Student: The target is a DUF3168 domain-containing protein.

Target sequence: MTTPPSAFPDVEKLVVDVLKADPALAGVTVAAQAPAGFDGTQNAVLVNRRGGAWIGDLHVDKPLIEFEVYAPTKTAAHVLANAARRALLATLGKQLGAHVVSDAEEKDGPRWMPDYLYRGANRYLCVIQLSLNVF

Starting minibinder: SKLLSEKEFKEVVKELKKILVKKFPKDAEKIRKKFKKNEETMRNIWKLAKKSGFPATETALNIINIMLEKLKISKKDVAKEVKKILKKLQ

All structures and binding outcomes here are computed rather than measured.

Binder Ala49, in helix 2, rests against target Phe135. Is Ala49 to Phe a predicted gain, loss or neutral change for binding?

Tutor: A large predicted loss. The variant cannot be placed reliably on the target, perhaps because a ring has no room where a methyl group fitted.

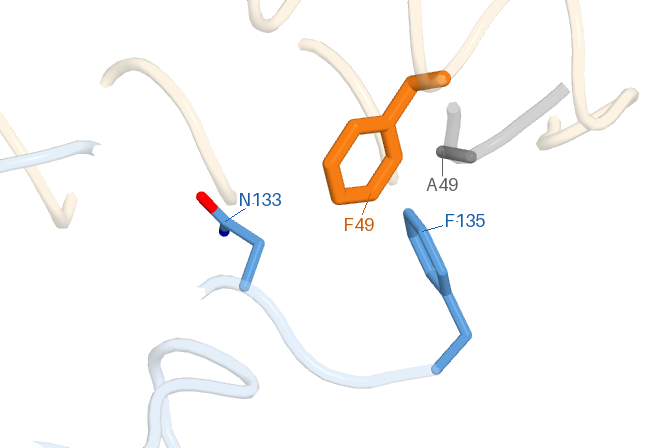
Ala49 to Phe near target Asn133 and Phe135, with the old side chain gray, the new one orange and target residues blue. These views use one predicted model apiece and draw its polar contacts as dashes; a bond that most other predictions lack is treated as absent in the text.

Student: Binder Asn62, in helix 3, hydrogen-bonds to the target's Asn133 and Leu58 backbone and touches its Phe135. Could Asn62 to Leu give a tighter hold?

Tutor: No, the predicted hold stays similar, so the baseline stands. Leucine lies against target Leu58, His59 and Phe135, and this packing may make up for the lost hydrogen bonds.

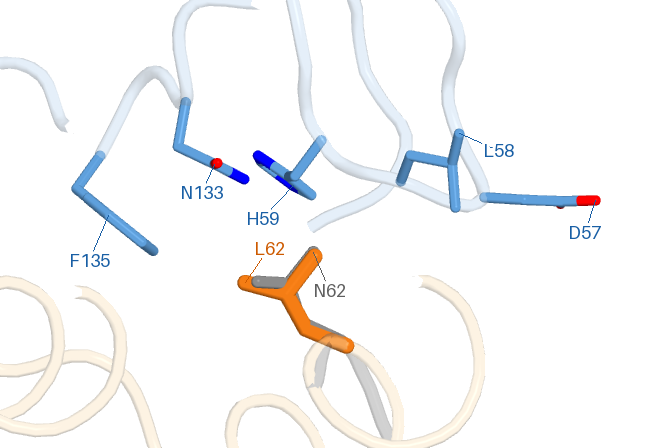
Asn62 to Leu near target Leu58, His59, Asn133 and Phe135.

Student: Binder Leu48, in helix 2, contacts target Ala98, His99, Val100 and Phe135. What is the expected effect of Leu48 to Met?

Tutor: Essentially none is expected, and leucine stays. Methionine meets target Gln95, Ala98 and Phe135, apparently serving as a comparable hydrophobic filler.

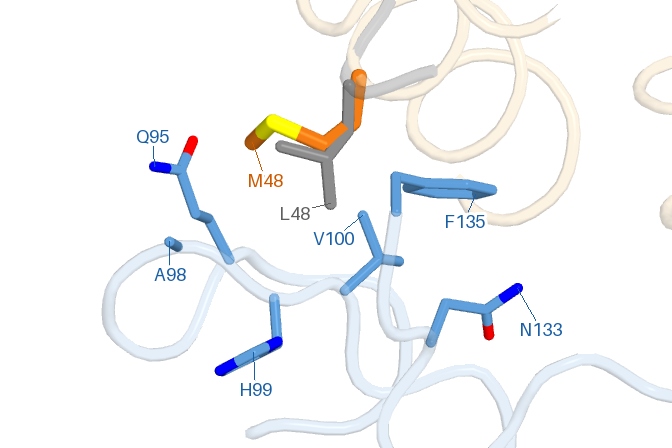
Leu48 to Met near target Gln95, Ala98, Val100 and Phe135.

Student: Binder Ser52, in helix 2, touches target Phe135. How does the Ser52 to His variant bind compared with the baseline?

Tutor: It is predicted to bind more tightly and becomes the baseline. His52 makes no persistent target contact, so the benefit may be indirect. Contacts shift elsewhere: binder Asn62, for instance, gains a hydrogen bond to the target's Val134 backbone.

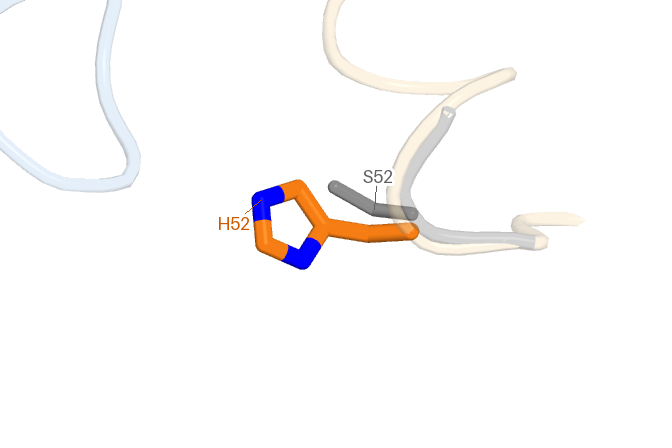
Ser52 to His, with the old binder laid onto the new pose and no target residue close enough to draw.

Student: Binder Leu48 now touches target Gln95, Ala98, His99 and Phe135, while Asn62 hydrogen-bonds to target Asn133 and Val134. Is Leu48 to His with Asn62 to Met a gain, a loss or neutral?

Tutor: Neutral in the prediction, so the pair is not kept. His48 meets target Gln95, Val100 and Phe135, and Met62 meets target His59 and Phe135. Both mutations could be harmless, or their effects could cancel.

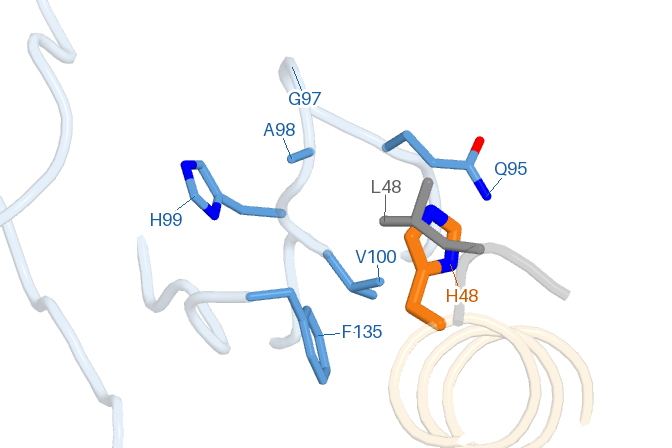
Leu48 to His near target Gln95, Val100 and Phe135.

Student: Binder Ile66, in helix 3, sits against target Ser102 and Asn133. Could Ile66 to Val tighten the hold?

Tutor: No, the modelled hold is far looser. Valine, one carbon smaller, reaches only target Ser102, and binder Asn62 loses its bond to target Val134. In this baseline, the extra carbon may help seat helix 3.

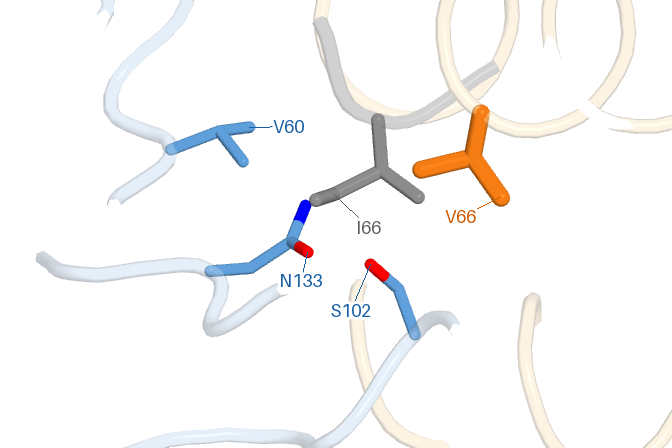
Ile66 to Val near target Val60, Ser102 and Asn133.

Student: What is the expected effect of Asn62 to Met alone, replacing the hydrogen-bonding partner of target Asn133 and Val134?

Tutor: It is expected to enhance binding and joins the baseline. Met62 lies against target His59 and Phe135, and binder Glu40 gains a salt bridge to target Lys94. Flexible methionine may fit those rings better than leucine, although leucine was tried on an earlier baseline. The result also suggests that His48 cancelled this benefit in the paired variant.

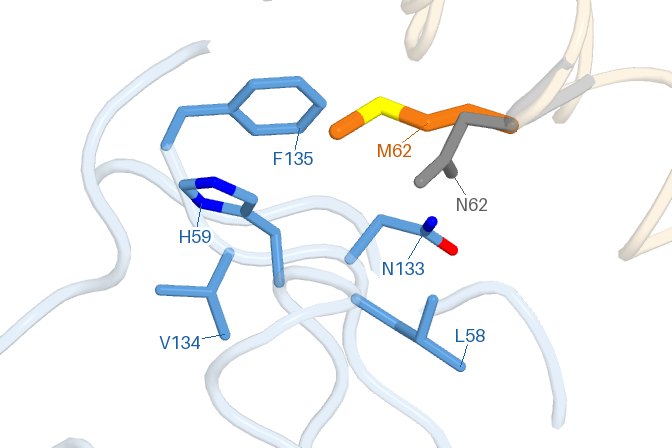
Asn62 to Met near target His59, Asn133 and Phe135, with the old binder laid onto the new pose.

Student: Binder Glu69, in helix 3, forms a salt bridge with target Lys62. How does Glu69 to Leu compare with the baseline?

Tutor: It is predicted to bind far more weakly. Leucine only grazes target Ile55 and Leu58, probably a poor return for giving up a charge pair.

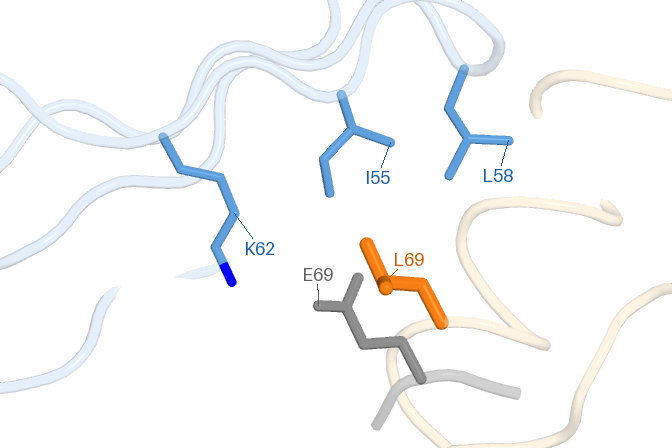
Glu69 to Leu near target Ile55, Leu58 and Lys62.

Student: Binder Ile45, in helix 2, nestles against target Val100 and Asn133. Would you label Ile45 to Thr a gain, a loss or neutral?

Tutor: A predicted loss. Threonine hydrogen-bonds to target Asn133 but leaves Val100, and binder Ile66 loses its target contacts. The new polar bond seemingly cannot replace that packing.

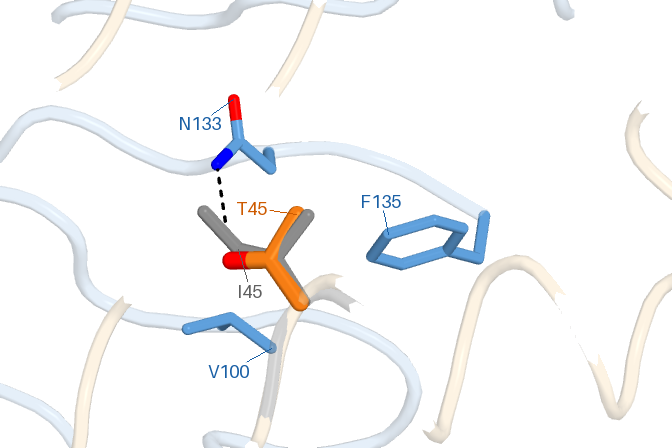
Ile45 to Thr near target Val100, Asn133 and Phe135.

Student: Binder Lys34, in helix 2, has no lasting target contact, while Ile66 touches target Ser102 and Asn133. Could Lys34 to Glu with Ile66 to Val give a tighter hold?

Tutor: Yes, the predicted hold is tighter, and both enter the baseline. Glu34 has no regular partner either, and Val66 touches only target Ser102, so the contacts do not explain it. Valine fared badly earlier; the charge reversal or nearby binder Met62 might make the difference, but neither mutation can be credited alone.

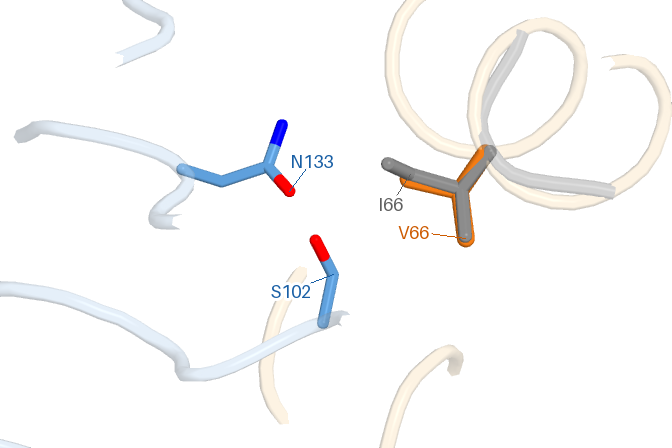
Ile66 to Val near target Ser102 and Asn133.

Student: Binder Glu58, in helix 3, touches and hydrogen-bonds to target Met1 and Thr2, while Glu69 pairs with target Lys62. What should I expect from Glu58 to Lys with Glu69 to Trp?

Tutor: They are expected to diminish binding greatly. Lys58 merely brushes target Thr2 and His59, and Trp69 leans on target Lys62 without a salt bridge. Losing either polar anchor could be responsible.

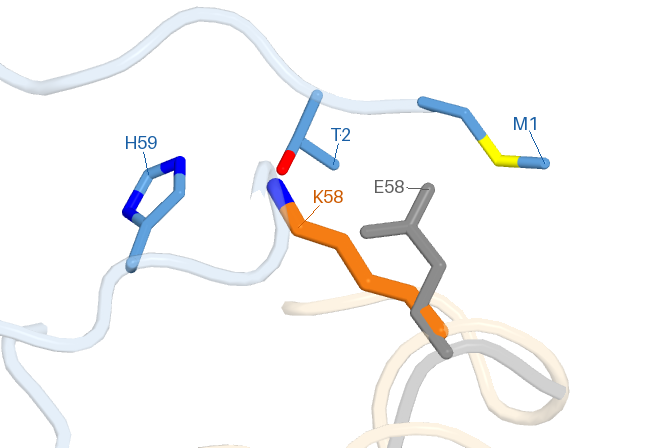
Glu58 to Lys near target Met1, Thr2 and His59.

Student: Binder Glu40, in helix 2, touches target Gly93 and pairs with its Lys94. Binder Leu48 contacts target Gln95, Val100 and Phe135. How does Glu40 to Arg with Leu48 to Met compare?

Tutor: It is predicted to bind much like the baseline, which stays. Arg40 touches target Lys94 without the salt bridge, and Met48 adds target Ala98. That bridge may be dispensable, unless methionine is compensating.

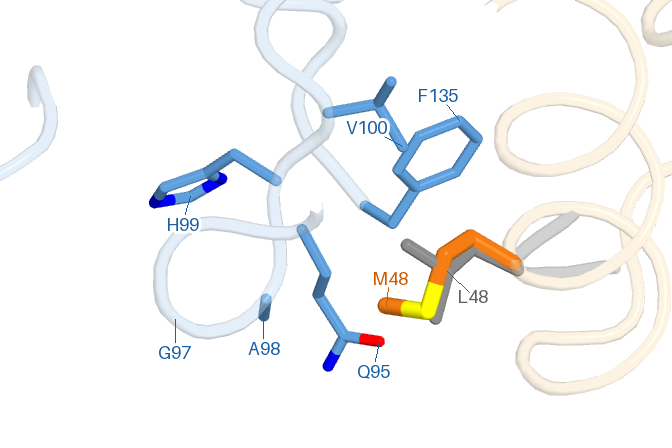
Leu48 to Met near target Gln95, Ala98, Val100 and Phe135.

Student: At that same patch of target Gln95, Val100 and Phe135, is Leu48 to Asp a gain, a loss or neutral?

Tutor: A large predicted loss, with no dependable bound arrangement. Burying a short, charged side chain against a mostly hydrophobic surface is probably too costly.

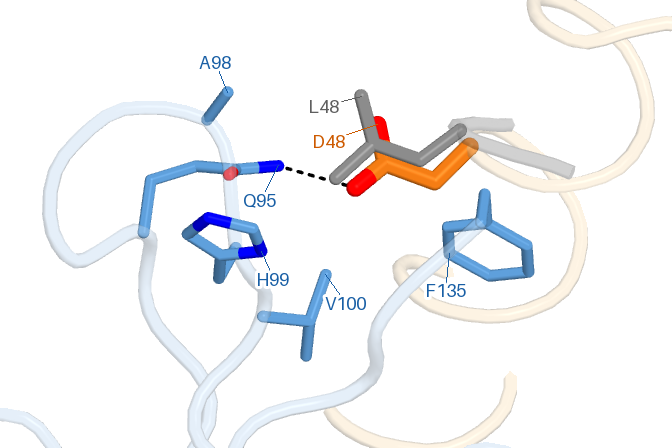
Leu48 to Asp near target Gln95, Val100 and Phe135.

Student: Could Glu58 to Tyr, at the contact with target Met1 and Thr2, tighten the hold?

Tutor: No, the computed hold is looser. Tyrosine hydrogen-bonds instead to the target's His59 and Asp57 backbone, which seems less useful than holding its amino terminus.

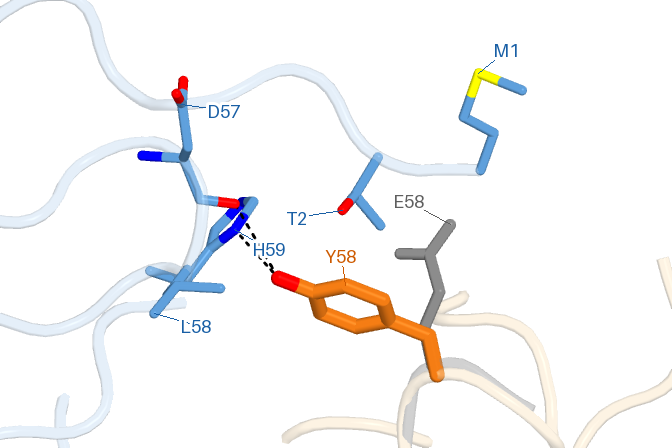
Glu58 to Tyr near target Met1, Thr2, Asp57 and His59.

Student: What is the expected effect of Leu48 to Met alone on this baseline, where leucine meets target Gln95, Val100 and Phe135?

Tutor: No appreciable effect is expected, so leucine remains. Methionine keeps those contacts and adds target Ala98. This suggests it was not masking a penalty from Glu40 to Arg.

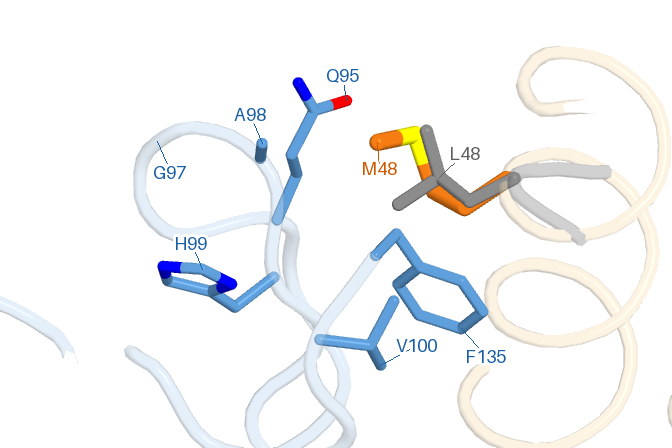
Leu48 to Met near target Gln95, Ala98, Val100 and Phe135.

Student: Binder Leu48 covers that patch, and Met62 lies against target His59 and Phe135. How does Leu48 to Met with Met62 to Ile compare with the baseline?

Tutor: It is predicted to bind far more weakly. Met48 makes the same contacts as it does alone, but Ile62 leaves both rings and only skims target Asn133. Since Met48 alone is neutral, isoleucine is the likely cause, perhaps because it branches near the backbone and lacks methionine's reach.

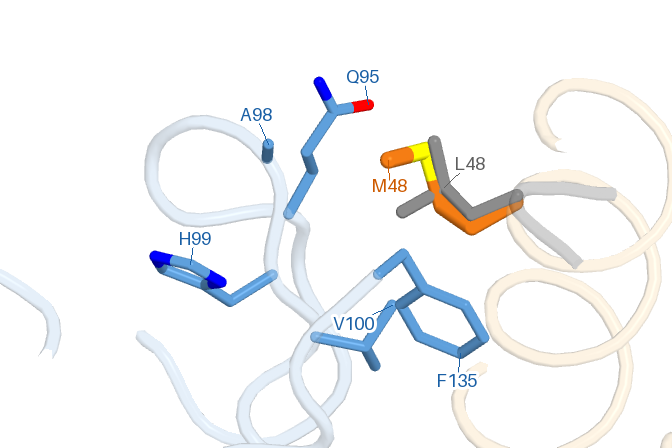
Leu48 to Met near target Gln95, Ala98, Val100 and Phe135.

Student: In the binder loop between helices 2 and 3, Phe54 contacts target Thr2, His59 and Phe135, while Pro55 just grazes target Thr2. Is Phe54 to Leu with Pro55 to Val a gain, a loss or neutral?

Tutor: A large predicted loss. Leu54 reaches only target Met1, and Val55 has no consistent partner. Losing the aromatic ring, proline's rigidity or both may be the reason.

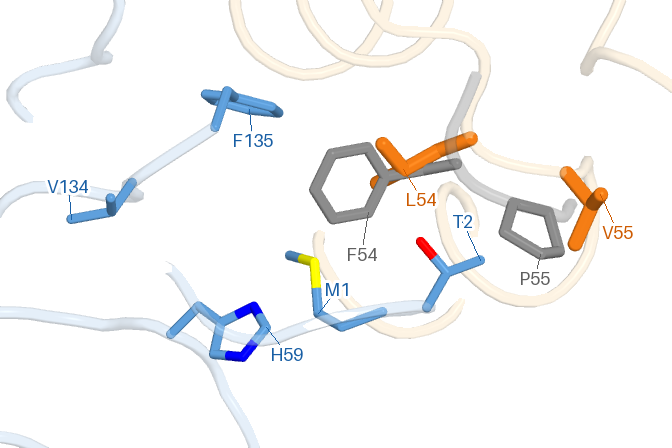
Phe54 to Leu and Pro55 to Val near target Met1, Thr2, His59 and Phe135.

Student: Which design comes out best overall?

Tutor: The one carrying Lys34 to Glu, Ser52 to His, Asn62 to Met and Ile66 to Val. It is predicted to bind far better than the start, with a confidently modelled interface.

Final sequence: SKLLSEKEFKEVVKELKKILVKKFPKDAEKIRKEFKKNEETMRNIWKLAKKHGFPATETALMIINVMLEKLKISKKDVAKEVKKILKKLQ

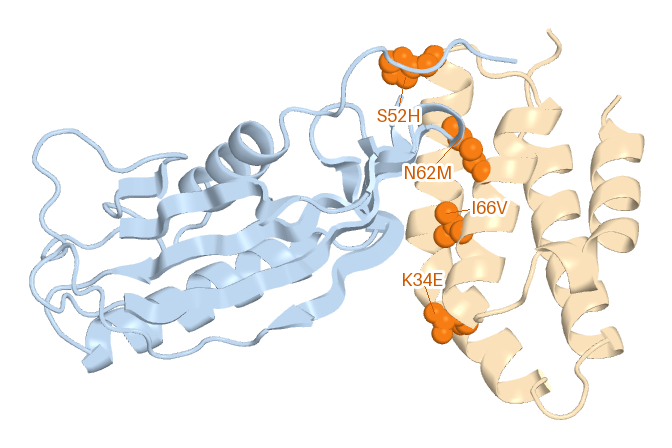
The whole final complex, with the target pale blue, the binder pale orange and side chains that differ from the start as orange spheres.

Student: What does this target want from a binder?

Tutor: The predictions favor a largely hydrophobic cluster around target Phe135, formed by binder Ile45, Leu48, Ala49, His52, Phe54 and Met62. They favor a small residue at binder position 49, isoleucine at 45 against target Val100, and leucine or methionine at 48. Histidine does better than serine at 52, flexible methionine does best at 62, and the Phe54 and Pro55 loop is best left intact. The choice at 66 depends on the rest of the sequence.

Around that cluster, they favor binder Glu58 at the target's amino terminus and Glu69 opposite target Lys62, while the Glu40 salt bridge appears optional. They argue against bulk at binder position 49, aspartate at 48, threonine at 45, isoleucine at 62, and giving up the glutamates at 58 and 69.